Biochemist: The target is a bacterial (2Fe-2S)-binding protein, and the binder is a nanobody, both numbered sequentially along the chain.

Target: MPGQPQEYHVGHISEFPANSHKVVKVAGRSIGIFHIKGQWYGLPNICPHQLGPLCEARELTGTIVATKETNWQRQWAYEGEVVRCPWHGLEFHVPTGQCLALPGIRLRCYKVIIDGEQVRVRL

Starting nanobody: EVQLQASGGGLVQAGGSLRLSCAASRSIAGILRAGWYRQAPGKQRELVASILSTGKTYYPDSVKGRFAISRDNAENTVYLQMNSLKPEDTAVYYCNTLERDGVNFWGQGTQVTVSS

Computed backbone of the complex, before any changes:
Amino acid sequence: MPGQPQEYHVGHISEFPANSHKVVKVAGRSIGIFHIKGQWYGLPNICPHQLGPLCEARELTGTIVATKETNWQRQWAYEGEVVRCPWHGLEFHVPTGQCLALPGIRLRCYKVIIDGEQVRVRL
Amino acid sequence: EVQLQASGGGLVQAGGSLRLSCAASRSIAGILRAGWYRQAPGKQRELVASILSTGKTYYPDSVKGRFAISRDNAENTVYLQMNSLKPEDTAVYYCNTLERDGVNFWGQGTQVTVSS
Repeated sequence: MPGQPQEYHVGHISEFPANSHKVVKVAGRSIGIFHIKGQWYGLPNICPHQLGPLCEARELTGTIVATKETNWQRQWAYEGEVVRCPWHGLEFHVPTGQCLALPGIRLRCYKVIIDGEQVRVRL
Repeated sequence: EVQLQASGGGLVQAGGSLRLSCAASRSIAGILRAGWYRQAPGKQRELVASILSTGKTYYPDSVKGRFAISRDNAENTVYLQMNSLKPEDTAVYYCNTLERDGVNFWGQGTQVTVSS
């Protein structure tokens, strides 16, 4: 194969309403396409916990964080940006692919490209 | 393309031990997860052990305390140590790895037969 990533058409923008996500099949892969807060993201539709269908969750959510920036106080964060695996509830931050409970676990994010009214994904 | 080769199966008496190996054709240092599954005739494939890149392991109750998964990045190999084997553990055992991009690879199985 050439060393260049491949881009694939996955649908018309009308198929991906604002604040929605859906799973598409492209090049033998199952990929969640997320249209949230005016931005577009792609994640593999597989949870590393037990191989569950991560992106088939019906709704996105937020999560509770306590960080140095929050002075270690519990705060609700990432509203509408967290996908929770339907099998065991492991949570991933959609824009980054980061597993929220397990800092060493991060999925690759696929770039989603809007070309006119076409939605494309770069594998 | 990753090729996974499972080996180490065989016939063993109840109470015995076996160690299965799953050799990968390229580096496993970057995988998110490796797992061992088994399938007995007429049954669905079931998970028996998994290990995340963080080292965190999972075992179902049916094998907890008897089976141990490990990985050796230098040898590109995932292991399953099976102790205190029971006739119920008889099955074809399969290994699997999950990459960061969600691509999932499976090995060919190795038969484990535990006689009473």

Where is the site?

Structural biologist: Mostly on two target loops, Ile46 to Leu51 and Leu102 to Tyr110, with Arg29 on a strand. All structures and outcomes here are computed, with no experimental check.

Biochemist: Might the L52A mutant, in CDR2, be expected to bind more poorly?

Structural biologist: Yes, poorer binding is expected. Leu52 rests against target Ile105, which alanine hardly reaches. The binder's Arg33 and Thr54 also lose contacts, so leucine probably steadies its neighbours.

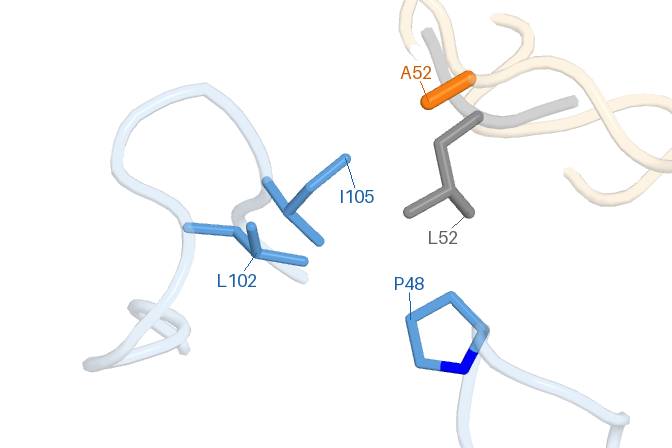
L52A near target Pro48, Leu102 and Ile105, with the old side chain gray, the new one orange and target residues blue. Each close-up shows one of several predicted models, with close polar atoms joined by dashes; the text counts only contacts that most of the models share.

Biochemist: Does L98V, in CDR3, raise, lower or preserve binding?

Structural biologist: It lowers predicted binding sharply. Leu98 nestles among target Ile46, Pro48 and Leu51, while the mutant has no reliable placement. Valine is probably too short for this hydrophobic patch.

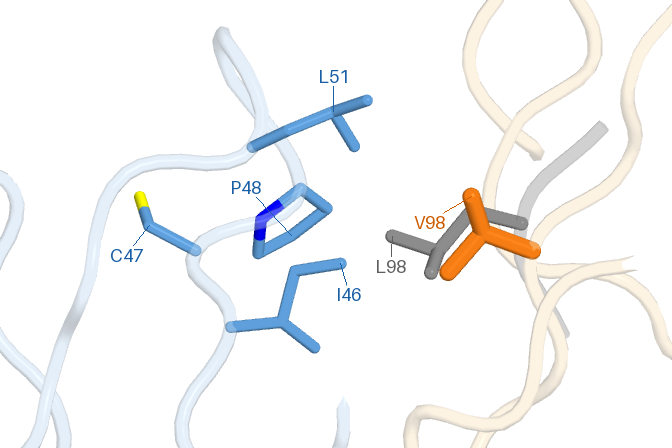
L98V beside target Ile46, Pro48 and Leu51.

Biochemist: Should D101Q, also in CDR3, go into affinity maturation?

Structural biologist: No, it is predicted to undermine binding. Asp101 forms a salt bridge with target Arg29, leans on Arg108 and makes a backbone hydrogen bond to Tyr110. Glutamine leaves the docking uncertain, plausibly because it lacks the negative charge.

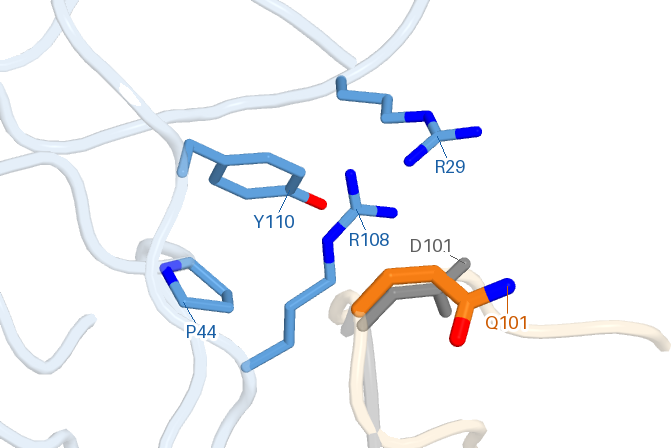
D101Q with target Arg29, Arg108 and Tyr110.

Biochemist: Would you expect R33Y/L52K to bind more poorly?

Structural biologist: Yes, far more poorly in the prediction, with no dependable pose. Arg33, in CDR1, hydrogen-bonds to the backbone of target Pro48 and His49 and lies against Pro48 and Leu51. Tyrosine may fit badly there, and lysine brings charge toward target Ile105, but the pair cannot separate these effects.

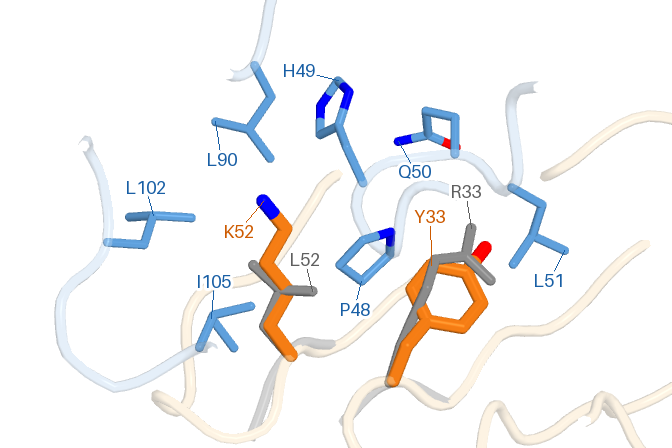
R33Y/L52K laid onto the earlier pose, near target Pro48, His49, Leu51 and Ile105.

Biochemist: Which way does S50Y/R100Q move binding?

Structural biologist: Far down, by prediction, and no convincing complex emerges. Ser50, in CDR2, only grazes target His49. Arg100, in CDR3, hydrogen-bonds to the backbone of target Arg106 and pairs backbone to backbone with Arg108. Either swap, or their combination, could be responsible.

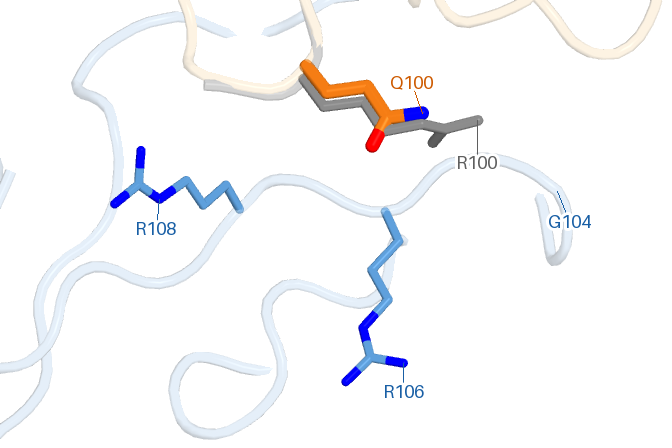
R100Q laid onto the earlier pose, beside target Gly104, Arg106 and Arg108.

Biochemist: Should R33Y alone go forward?

Structural biologist: No, predicted binding falls steeply and the pose is again unresolved. A rigid ring probably cannot follow arginine's path along the target's Pro48 to Leu51 loop.

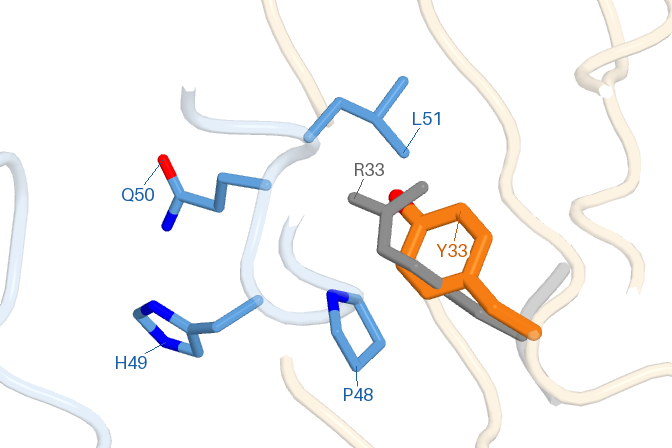
R33Y at target Pro48, His49, Gln50 and Leu51.

Biochemist: Might R33M/T54V bind more poorly?

Structural biologist: No, binding should be similar, so the start remains the best design so far. Met33 keeps only the contact with target Leu51, and the binder's Asn104 leaves target Ile46. Val54, in CDR2, touches target Gly104 and Ile105 as threonine does. Arginine's hydrogen bonds seem dispensable here, though valine might mask a cost.

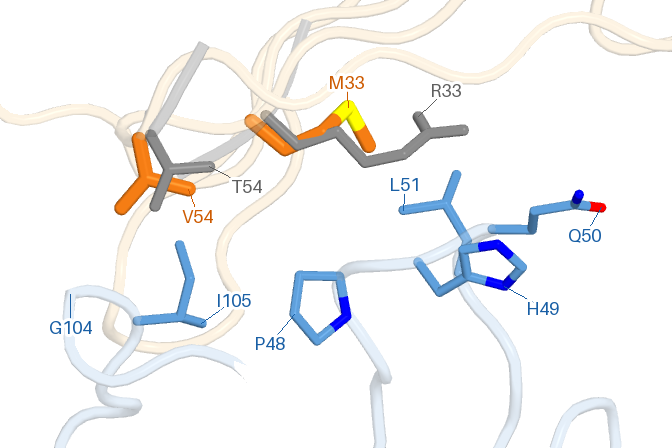
R33M/T54V with target Pro48, Leu51, Gly104 and Ile105.

Biochemist: Does D101I raise, lower or preserve binding?

Structural biologist: It lowers it greatly in the model, leaving no trustworthy pose. Like glutamine, isoleucine cannot form the salt bridge with target Arg29, and its nonpolar side chain probably suits the arginine-rich surroundings even less.

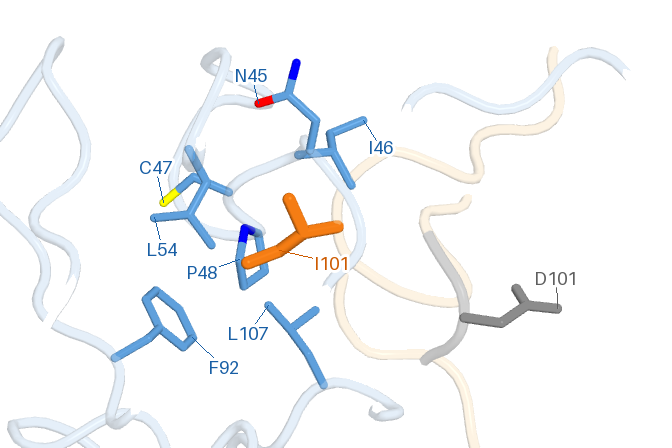
D101I laid onto the earlier pose, with target Ile46, Pro48 and Leu107 among the residues drawn.

Biochemist: Should T54V/E99L go into maturation?

Structural biologist: Yes, it is predicted to boost binding and becomes the best design so far. Val54 offers target Gly104 and Ile105 a methyl in place of a hydroxyl, which may suit that nonpolar spot. Neither glutamate nor leucine at CDR3 position 99 touches the target steadily. The binder's Leu52 gains target Pro48, while Asn104 loses target Ile46. These contacts do not settle which swap helps.

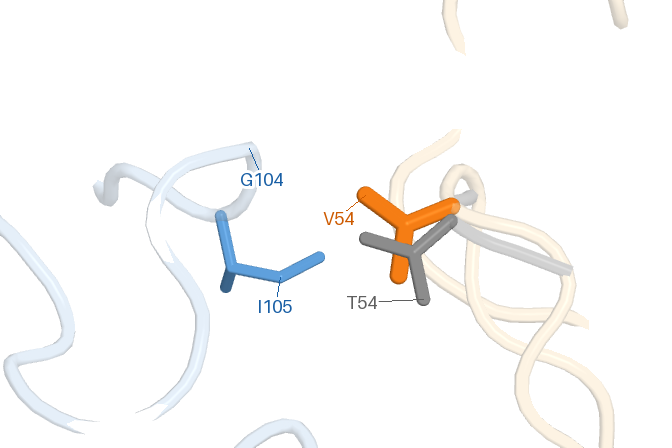
T54V against target Gly104 and Ile105.

Biochemist: On that background, might R33K/S53A bind more poorly?

Structural biologist: Yes, much poorer binding is expected. Lys33 keeps target Pro48 but loses Leu51 and both backbone hydrogen bonds, so positive charge alone may not suffice. Ser53, in CDR2, skims target Gly104 and Ile105, and alanine skims only Ile105. I suspect the lysine, but it is not isolated.

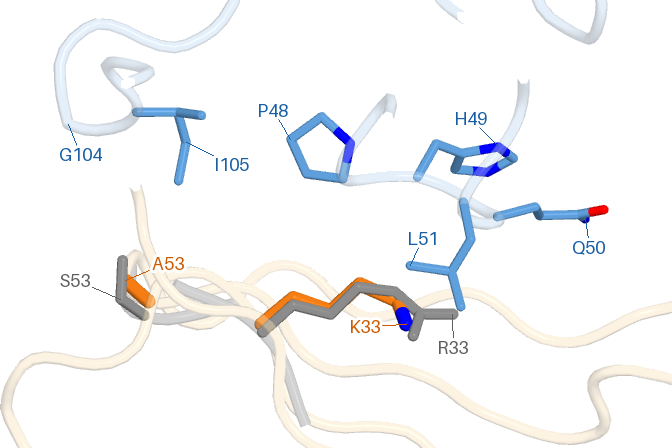
R33K/S53A near target Pro48, His49, Leu51 and Ile105.

Biochemist: What does R33K/L52D do to binding?

Structural biologist: It lowers predicted binding drastically, with no credible docking. Besides giving up arginine, it puts a carboxylate where Leu52 meets target Pro48 and Ile105. Burying charge there is probably costly, though both swaps may contribute.

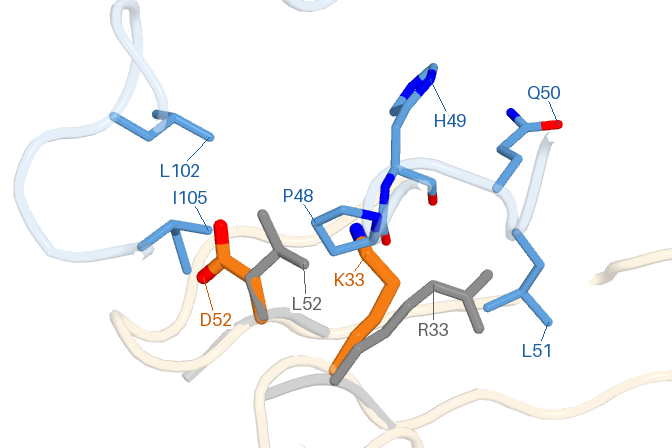
R33K/L52D laid onto the earlier pose, near target Pro48, His49, Leu51 and Ile105.

Biochemist: Should R100N be included?

Structural biologist: It is optional, since predicted binding is about the same, and it is not carried forward. Here Arg100's contact is the backbone hydrogen bond with target Arg108, which asparagine makes too.

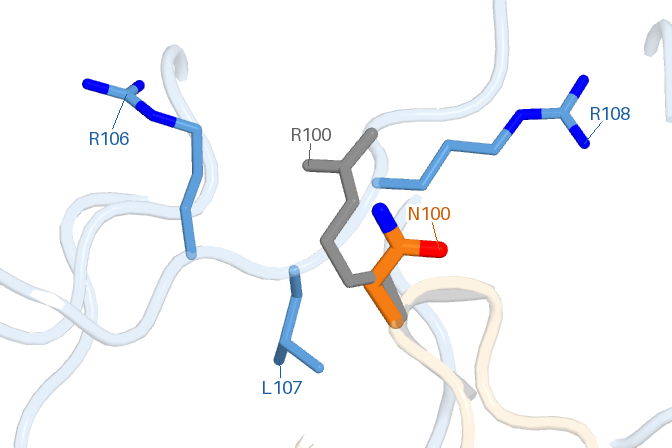
R100N alongside target Arg106, Leu107 and Arg108.

Biochemist: Might S50Y by itself make the best design so far bind more poorly?

Structural biologist: No, it should bind better, and it is kept. Where serine hardly reaches target His49, tyrosine lies against it and hydrogen-bonds to it. The binder's Tyr37 and Lys56 gain target Leu51 and Leu102, respectively, although Leu52 loses target Pro48. The earlier S50Y/R100Q result may therefore reflect the glutamine or the different background.

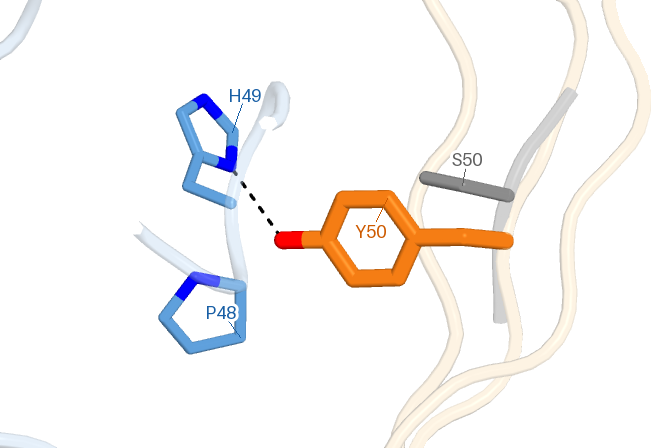
S50Y beside target Pro48 and His49.

Biochemist: Does adding N96Q/N104M, both in CDR3, raise, lower or preserve binding?

Structural biologist: It is predicted to preserve it, and neither swap is retained. Gln96 merely brushes target Leu51, like asparagine. Met104 keeps Asn104's contact with target Ile46 and adds Leu51, while the binder's Tyr58 gains a hydrogen bond to target Gln50. Extra contacts bring no evident advantage here.

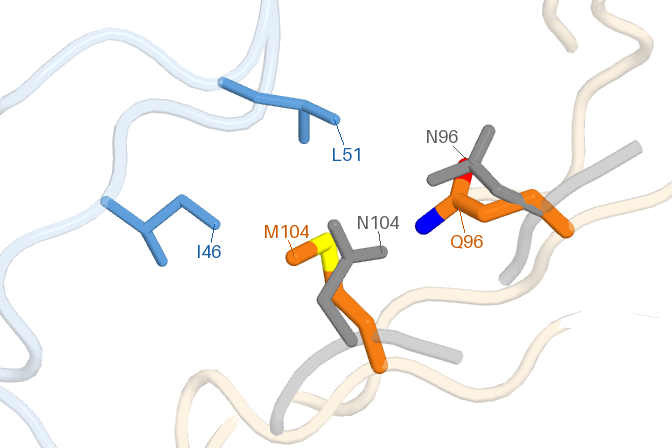
N96Q/N104M near target Ile46 and Leu51.

Biochemist: Should R33V/S53W go forward?

Structural biologist: No, it is predicted to undermine binding severely. Val33 retains only target Pro48, and Trp53 finds no lasting contact. The binder's Val54 loses target Ile105, though Leu98 gains target Leu51. Valine may be too short, or tryptophan may disturb CDR2.

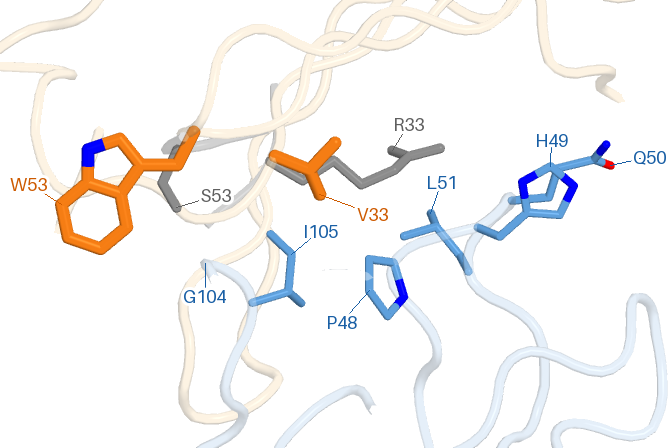
R33V/S53W with target Pro48, Leu51, Gly104 and Ile105.

Biochemist: Might L52K alone bind more poorly?

Structural biologist: Yes, far poorer binding is expected, with no settled pose. Lysine replaces leucine's hydrophobic contact with target Ile105 by a charged tip. Together with the alanine result, that suggests this position needs both bulk and nonpolar character.

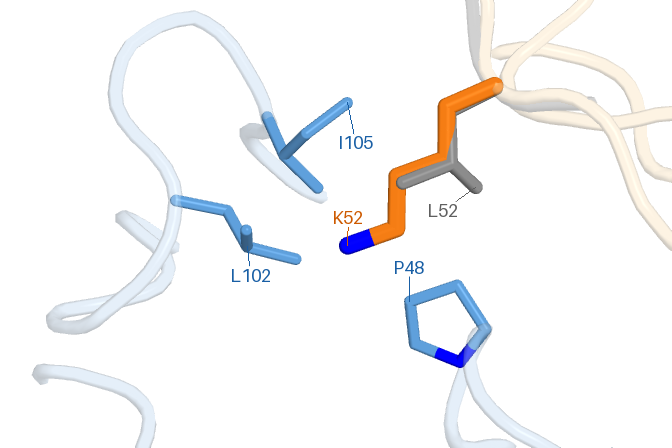
L52K laid onto the earlier pose, near target Pro48, Leu102 and Ile105.

Biochemist: Which design comes out best overall?

Structural biologist: S50Y/T54V/E99L, predicted to bind far better than the start, with moderate confidence in its interface.

Final sequence: EVQLQASGGGLVQAGGSLRLSCAASRSIAGILRAGWYRQAPGKQRELVAYILSVGKTYYPDSVKGRFAISRDNAENTVYLQMNSLKPEDTAVYYCNTLLRDGVNFWGQGTQVTVSS

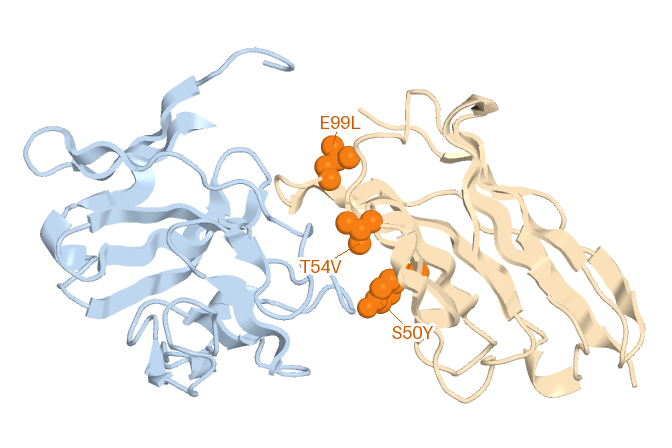
The final complex, target pale blue and binder pale orange, with side chains that differ from the start as orange spheres.

Biochemist: What does this target want from a binder?

Structural biologist: The predictions favor Leu98 against target Ile46 and Pro48, Leu52 against target Ile105, Tyr50 on target His49, and Asp101 paired with target Arg29. Binder position 33 seems to need a long, flexible side chain reaching target Leu51: arginine, or possibly methionine. Val54 and Leu99 are favored as a pair, while positions 96, 100 and 104 allow some variation. The predictions argue against shortening either key leucine, placing charge at 52, removing it at 101, or putting tyrosine, and probably lysine or valine, at 33.